Researcher: The target is an alkyl sulfatase C-terminal domain-containing protein from Candidatus Arthromitus sp. SFB-turkey, possibly just one domain of it. The site combines helical surface with loops near both ends of the chain, and the binder is a 125-residue nanobody.

Target sequence: MEFYSNSKVLPLDMLLDGLVEKFNPENAKGLDITYKFMFEGYDPIYLEVKNQTAKLLPKSEIPEKVDTTLITTHETWHKISFNQLSGEDAIMNGLITCEGNFRNFASMPKIFDKEI

Starting nanobody: QVQLQESGGGTVQPGGSLKLSCSAAPEDVSILAAMGWFRQAPGQEREFVAGILLAIDKAYYADSVKGRFTISRDNAMNAVYLQMNSVKAEDTAVYYCAAQRRVTPGSGRRGFNYWGQGTQVTVSS

Here is the predicted structure of the unmutated complex.
């Protein structure tokens, strides 16, 4: 079954690992945020920002809490990752739904702004 | 500037194997975040095949090639390879080596910045 068949979109796991590489500890002091990503056609993926670290939780691990849930598609997330679509525009156009603490979503560009 | 050069393309029978190579010119290759392979068949959009995030040395594959293709790198040579096994007619395409520049403050980010000229792979009996 083809999950990614006709586009230059990078694999979702590659995009999320790339996001983690851009984590900037200096912009994450005092943060304790668990993000839940709900991508159409995928199991939930959890990103934990805590103690000035960021990690994607293994598939077998259930987080103790979720502060912000982002509901979207693989293609939308690719466009955001490559600055082809702003997070603000994605929200305004219904391409991402954000549940929980919206400030955590709005802060992601600063939390993940490290030059790698 | 990084210059990418592919080699290893050619004709292969269905079920056969072929290995593609891509070398990066030595000028400042430390500025790369990722290297990988894309392909484009006539009348089709260019598609991702395989890639490596260089900082963590982790490989990624399109679903259509998982289990058949393997990407690897040679740290000493600043090179990446694509081992193509169990090839199918649908693998016929021009294969491009590509590299993504590391992000710098204030620069636009549009995906892969450096591209080779491509190498033809033809799967035919």
């Amino acid at each position: 079954m083809e999950f990614y068949s006709n586009s230059k979109v990078l694999p979702l796991d590659m995009l999320l690992d790339g996001l983690v590489e851009k984590f900037n500890p200096e912009n994450a002091k005092g943060l304790d945020i668990t993000y839940k990503f709900m991508f159409e056609g995928y199991d939930p993926i959890y990103l934990e920002v805590k103690n000035q670290t960021a990690k994607l939780l293994p598939k077998s691990e259930i987080p103790e809490k979720v502060d912000t849930t982002l509901i979207t598609t693989h293609e939308t997330w690719h466009k955001i990752s490559f600055n082809q679509l702003s997070g603000e525009d994605a929200i305004m156009n219904g391409l991402i739904t954000c549940e929980g603490n919206f400030r955590n979503f709005a802060s992601m560009p600063k939390i993940f702004d490290k030059e790698i | 500037q990084v210059q990418l050069q592919e080699s290893g393309g050619g004709t292969v029978q269905p079920g056969g194997s072929l290995k593609l190579s891509c070398s990066a010119a030595p000028e400042d290759v430390s500025i790369l975040a990722a290297m990988g392979w894309f392909r484009q068949a006539p009348g089709q959009e260019r598609e991702f095949v395989a890639g490596i995030l260089l900082a963590i040395d982790k490989a990624y594959y399109a679903d259509s090639v998982k289990g058949r293709f393997t990407i690897s790198r040679d740290n000493a040579m600043n090179a990446v390879y694509l081992q193509m096994n169990s090839v199918k007619a649908e693998d016929t395409a021009v294969y491009y080596c590509a590299a993504q520049r590391r992000v710098t403050p204030g620069s636009g980010r549009r995906g892969f910045n450096y591209w080779g000229q491509g190498t033809q792979v033809t799967v035919s009996s």

Numbering runs sequentially along each chain, not by an antibody scheme. How do the two meet?

Modeller: All structures and binding effects here are computed, not measured in a laboratory. In the nanobody's CDR2, Y60 lies against target D13, M14 and D17 and hydrogen-bonds to D17. Binder L53 also rests on M14 and D17, and binder K58 forms a salt bridge with D17.

Framework F38 and F48 join F112 of CDR3 around target L10, with F48 also covering target P11 and M14. Elsewhere in CDR3, P105 sits against target E115, while R102 leans on target I116 and hydrogen-bonds to its backbone.

Researcher: Call the best design at any point the parent sequence. Does the V103T variant show enhanced affinity over it?

Modeller: Yes, predicted affinity is enhanced, and T103 is carried forward. In CDR3, valine and threonine alike only graze target K22, E115 and I116. Threonine has a similar shape with a hydroxyl in place of a methyl, which may suit these partly charged surroundings, but the contacts show no clear cause.

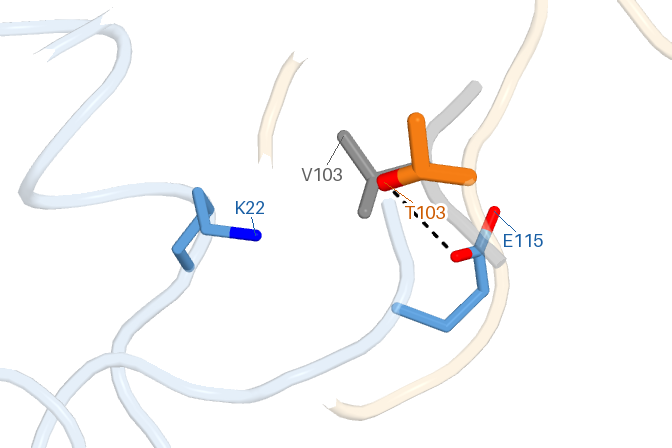
V103T near target K22 and E115, with the old side chain gray, the new one orange and target residues blue. These views use one predicted model apiece and draw its polar contacts as dashes; the description keeps to bonds found in a majority of the models.

Researcher: Is binding to the target preserved in the R110M variant?

Modeller: No, it is predicted to be reduced, so R110 stays. This CDR3 arginine brushes target F82 and N83, whereas methionine brushes only F82. The charge or polar reach of arginine may be useful, though such light contacts are thin evidence.

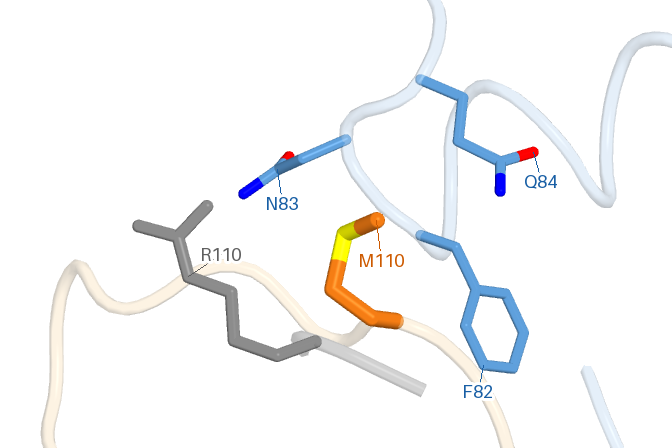
R110M beside target F82, N83 and Q84.

Researcher: Would you tag T104G as better, worse or a tie?

Modeller: A tie in the predictions, and the parent sequence keeps T104. Either residue at this CDR3 position makes only glancing contact with target E115, which suggests that the side chain contributes little.

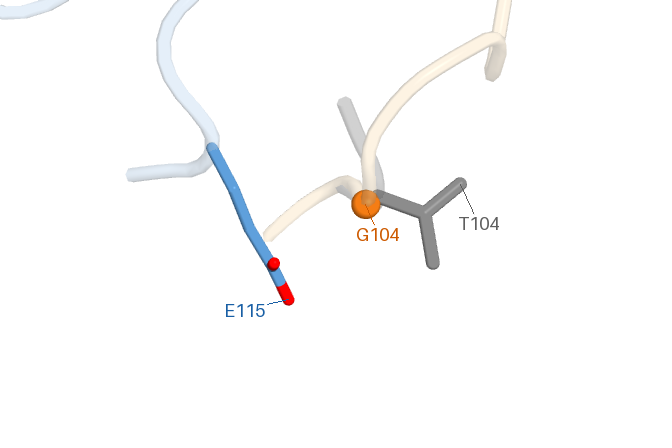
T104G beside target E115.

Researcher: Would you expect Y60R to help the nanobody engage the target?

Modeller: No, it is expected to hinder engagement severely. Tyrosine covers target D13, M14 and D17 and hydrogen-bonds to D17, while the arginine variant cannot be placed reliably. A positive charge looks attractive beside two aspartates, but it apparently cannot replace the flat ring and its hydroxyl.

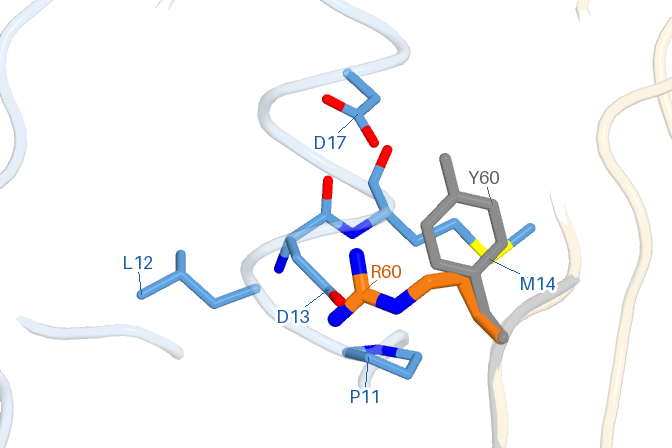
Y60R overlaid on the parent's pose, with target P11, L12, D13, M14 and D17.

Researcher: Does Y60N/R102G/T103F/G108Q enhance affinity over the parent sequence?

Modeller: No, predicted affinity is greatly diminished. The edits remove the Y60 ring and the R102 side chain that rests on target I116. They also add bulk at binder 103 and 108, both of which skim target K22. No dependable complex emerges, so the new contacts are unknown, and no single edit can be blamed.

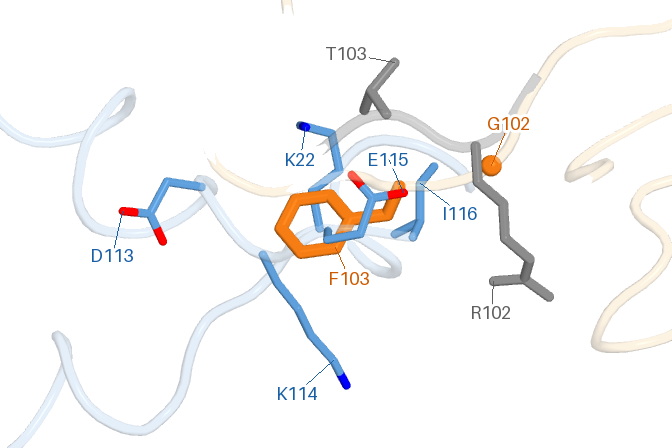
T103F and R102G overlaid on the parent's pose, with target K22 and D113 through I116.

Researcher: Is binding preserved with A33G/I56V/G106R/G111S?

Modeller: No, modelled binding is sharply reduced. The original residues, spread over all three CDRs, make only light contacts: A33 with target I116, I56 with target D17 and E21, G106 with target D113, and G111 with target F82. The variant has no trustworthy placement. Replacing two glycines might restrict the shape of CDR3, but the edits' effects cannot be separated.

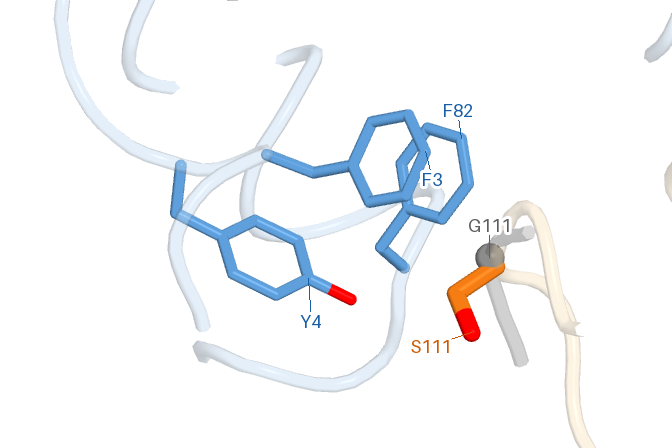
G111S with target F3, Y4 and F82.

Researcher: Better, worse or a tie for the nanobody edit F112L?

Modeller: Far worse, as computed. The CDR3 phenylalanine presses against target L10, whereas leucine holds no lasting target contact and the nanobody shifts position. Leucine is still hydrophobic, so the ring's size and shape probably matter.

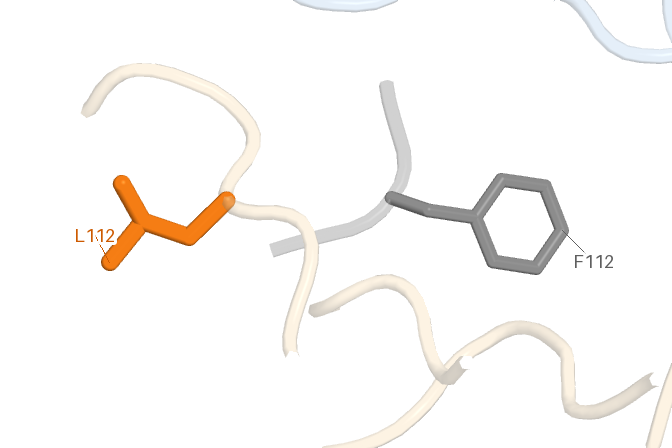
F112L, with the parent nanobody overlaid on the variant's pose.

Researcher: Should S30R/Q100L/R102K/T104P help engagement?

Modeller: No, predicted engagement seems unaffected, and these edits are not adopted. Binder position 30 in CDR1 has no stable contact either way. In CDR3, L100 packs against target F82, which glutamine only grazes, K102 keeps the contact with target I116, and P104 still just brushes target E115. The added packing brings no net gain, though opposing effects could be cancelling.

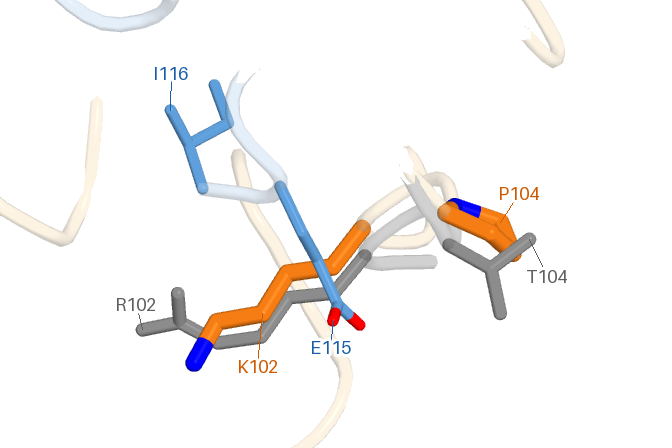
R102K and T104P beside target E115 and I116.

Researcher: Does Q100I, on its own, enhance affinity?

Modeller: No, computed affinity is diminished. Isoleucine sits more firmly against target F82 than glutamine does, but binder P105 loses its packing with target E115. Branching close to the backbone may nudge CDR3, trading one contact for another.

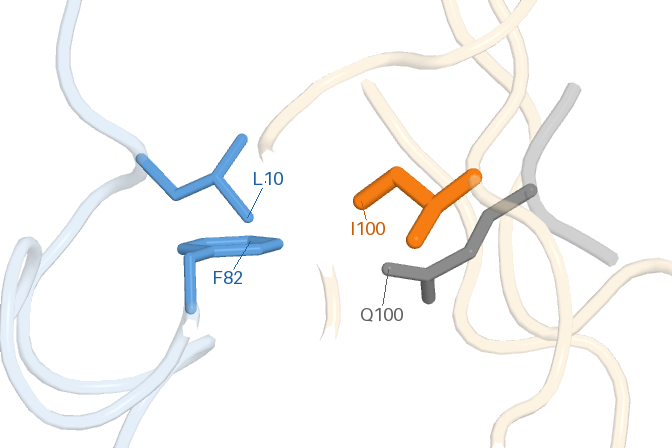
Q100I with target L10 and F82.

Researcher: Does the Y60V variant preserve binding?

Modeller: No, predicted binding falls steeply, and no reliable arrangement is found. Valine is probably too short to span target D13, M14 and D17 as tyrosine does, and its side chain cannot hydrogen-bond to D17.

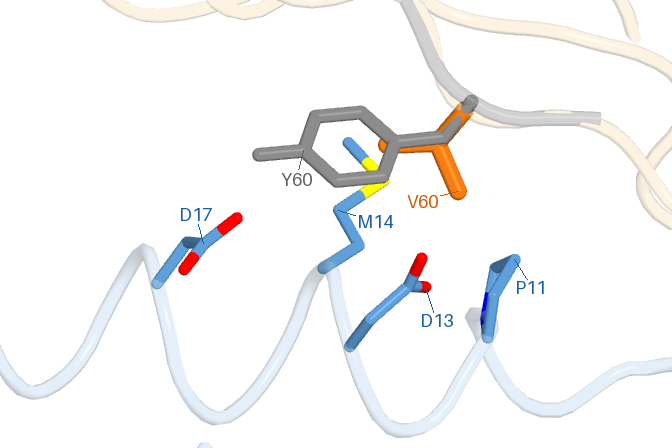
Y60V overlaid on the parent's pose, with target P11, D13, M14 and D17.

Researcher: And how would you tag Y60L: better, worse or a tie?

Modeller: Far worse in the predictions, again without a credible complex. Leucine reaches further than valine but also lacks the ring and the hydroxyl that bonds to target D17. Every replacement tried fits a need for tyrosine's combination of features, although none separates the ring's contribution from the hydroxyl's.

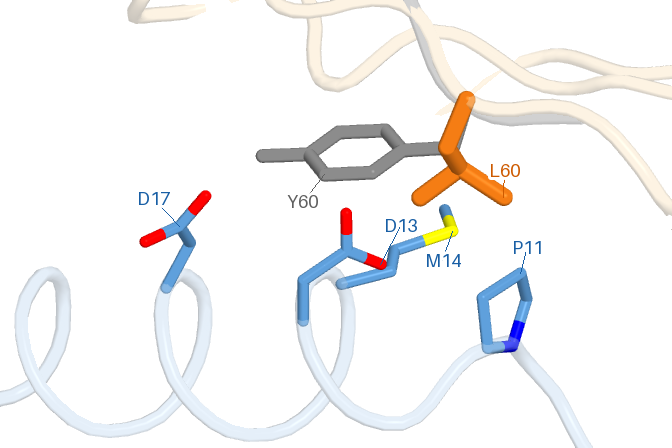
Y60L superimposed on the parent's pose, with target P11, D13, M14 and D17.

Researcher: Would you expect L53V to help?

Modeller: No, it is predicted to hinder engagement greatly. Leucine in CDR2 reaches both target M14 and D17, while the shorter valine packs against M14 alone. The fit against this helix seems to depend on side-chain length and shape. The parent sequence still carries only V103T.

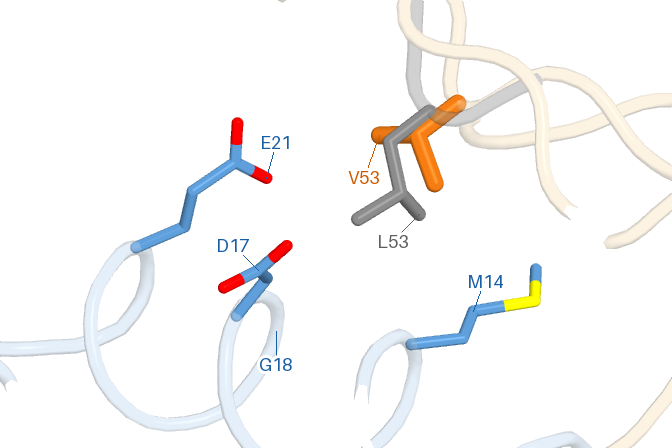
L53V with target M14, D17, G18 and E21.

Researcher: Does D28S/A55S/R102K/T104G show enhanced affinity?

Modeller: Yes, modelled affinity is enhanced, and all four edits enter the parent sequence. In CDR2, A55 only skims target E21, whereas serine's hydroxyl hydrogen-bonds to it. Binder position 28 in CDR1 has no persistent contact before or after, K102 rests on target I116 as arginine does, and G104 still grazes target E115. The new hydrogen bond is a plausible cause, especially as T104G alone ties, but no variant isolates A55S.

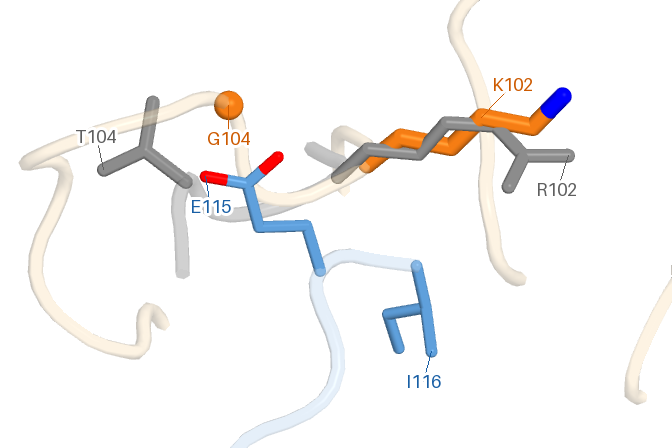
R102K and T104G beside target E115 and I116.

Researcher: Is binding preserved with R109Q?

Modeller: No, it is predicted to weaken, so R109 stays. This CDR3 arginine lightly touches target K22, S81, F82 and N83. Glutamine packs against target G18 and F82, hydrogen-bonds to the backbone of target L15, and pairs backbone to backbone with target S81. Binder T103 also gains a hydrogen bond to target K22. These added contacts don't explain the decline, though losing a positive charge near acidic target residues might.

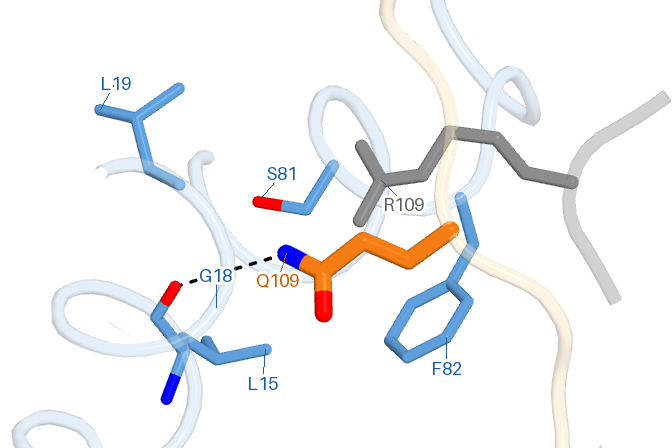
R109Q, with the parent nanobody overlaid on the variant's pose, among target L15, G18, L19, S81 and F82.

Researcher: Is the nanobody edit N113D better, worse or a tie?

Modeller: Better, as predicted, and it is kept. Neither asparagine nor aspartate at this CDR3 position holds a consistent contact with the target, so the contacts offer no explanation. An indirect effect on loop shape or charge balance is possible.

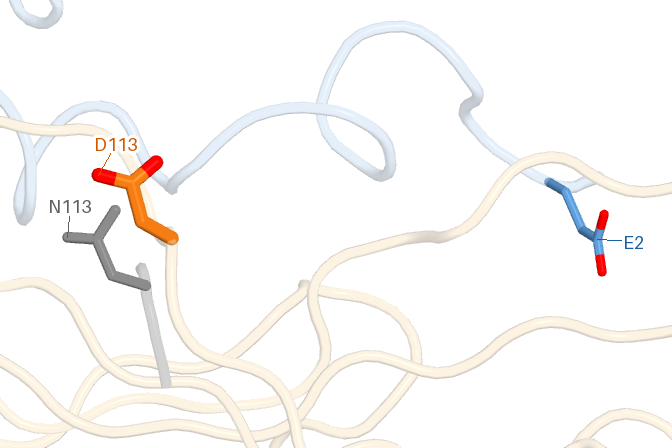
N113D with target E2.

Researcher: Which design comes out best overall?

Modeller: The one carrying D28S/A55S/R102K/V103T/T104G/N113D. It is predicted to bind far better than the starting nanobody, and its interface is modelled with confidence.

Its sequence is: QVQLQESGGGTVQPGGSLKLSCSAAPESVSILAAMGWFRQAPGQEREFVAGILLSIDKAYYADSVKGRFTISRDNAMNAVYLQMNSVKAEDTAVYYCAAQRKTGPGSGRRGFDYWGQGTQVTVSS

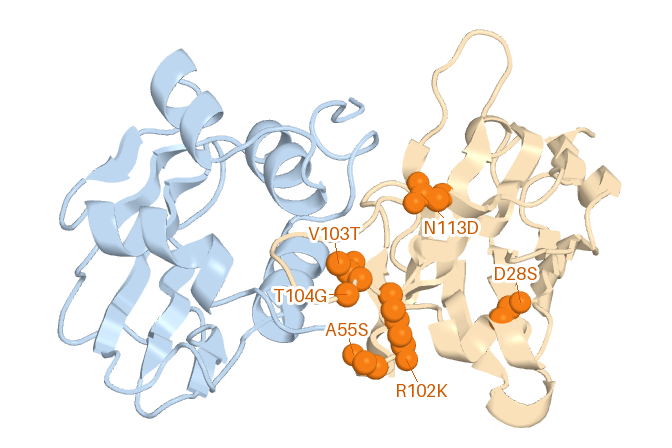
The whole final complex, with the target pale blue, the nanobody pale orange and side chains that differ from the start as orange spheres.

Researcher: So what does this target want from a binder?

Modeller: The predictions favor a close fit to the target helix bearing M14, D17 and E21. On the binder, that means tyrosine at 60 for packing and a hydrogen bond, and leucine at 53 for reach. The best design also pairs K58 with target D17 and the small hydroxyl of S55 with target E21. Around target L10 it places aromatic rings, binder F48 and F112, while framework E45 forms a salt bridge with target K8.

In CDR3, the favored design relies heavily on backbone hydrogen bonds from small residues: T103 to target I116, G104, G106 and G108 to target K22, and S107 to target N83. Binder K102 and P105 rest on target I116 and E115 respectively, and R109 now forms a salt bridge with target E21.

The predictions argue most strongly against replacing binder Y60 or shrinking L53 or F112. They also favor keeping the arginines at binder 109 and 110, choosing aspartate at 113 and avoiding isoleucine at 100. Extra packing against target F82 is not enough to improve predicted binding in any variant that gains it.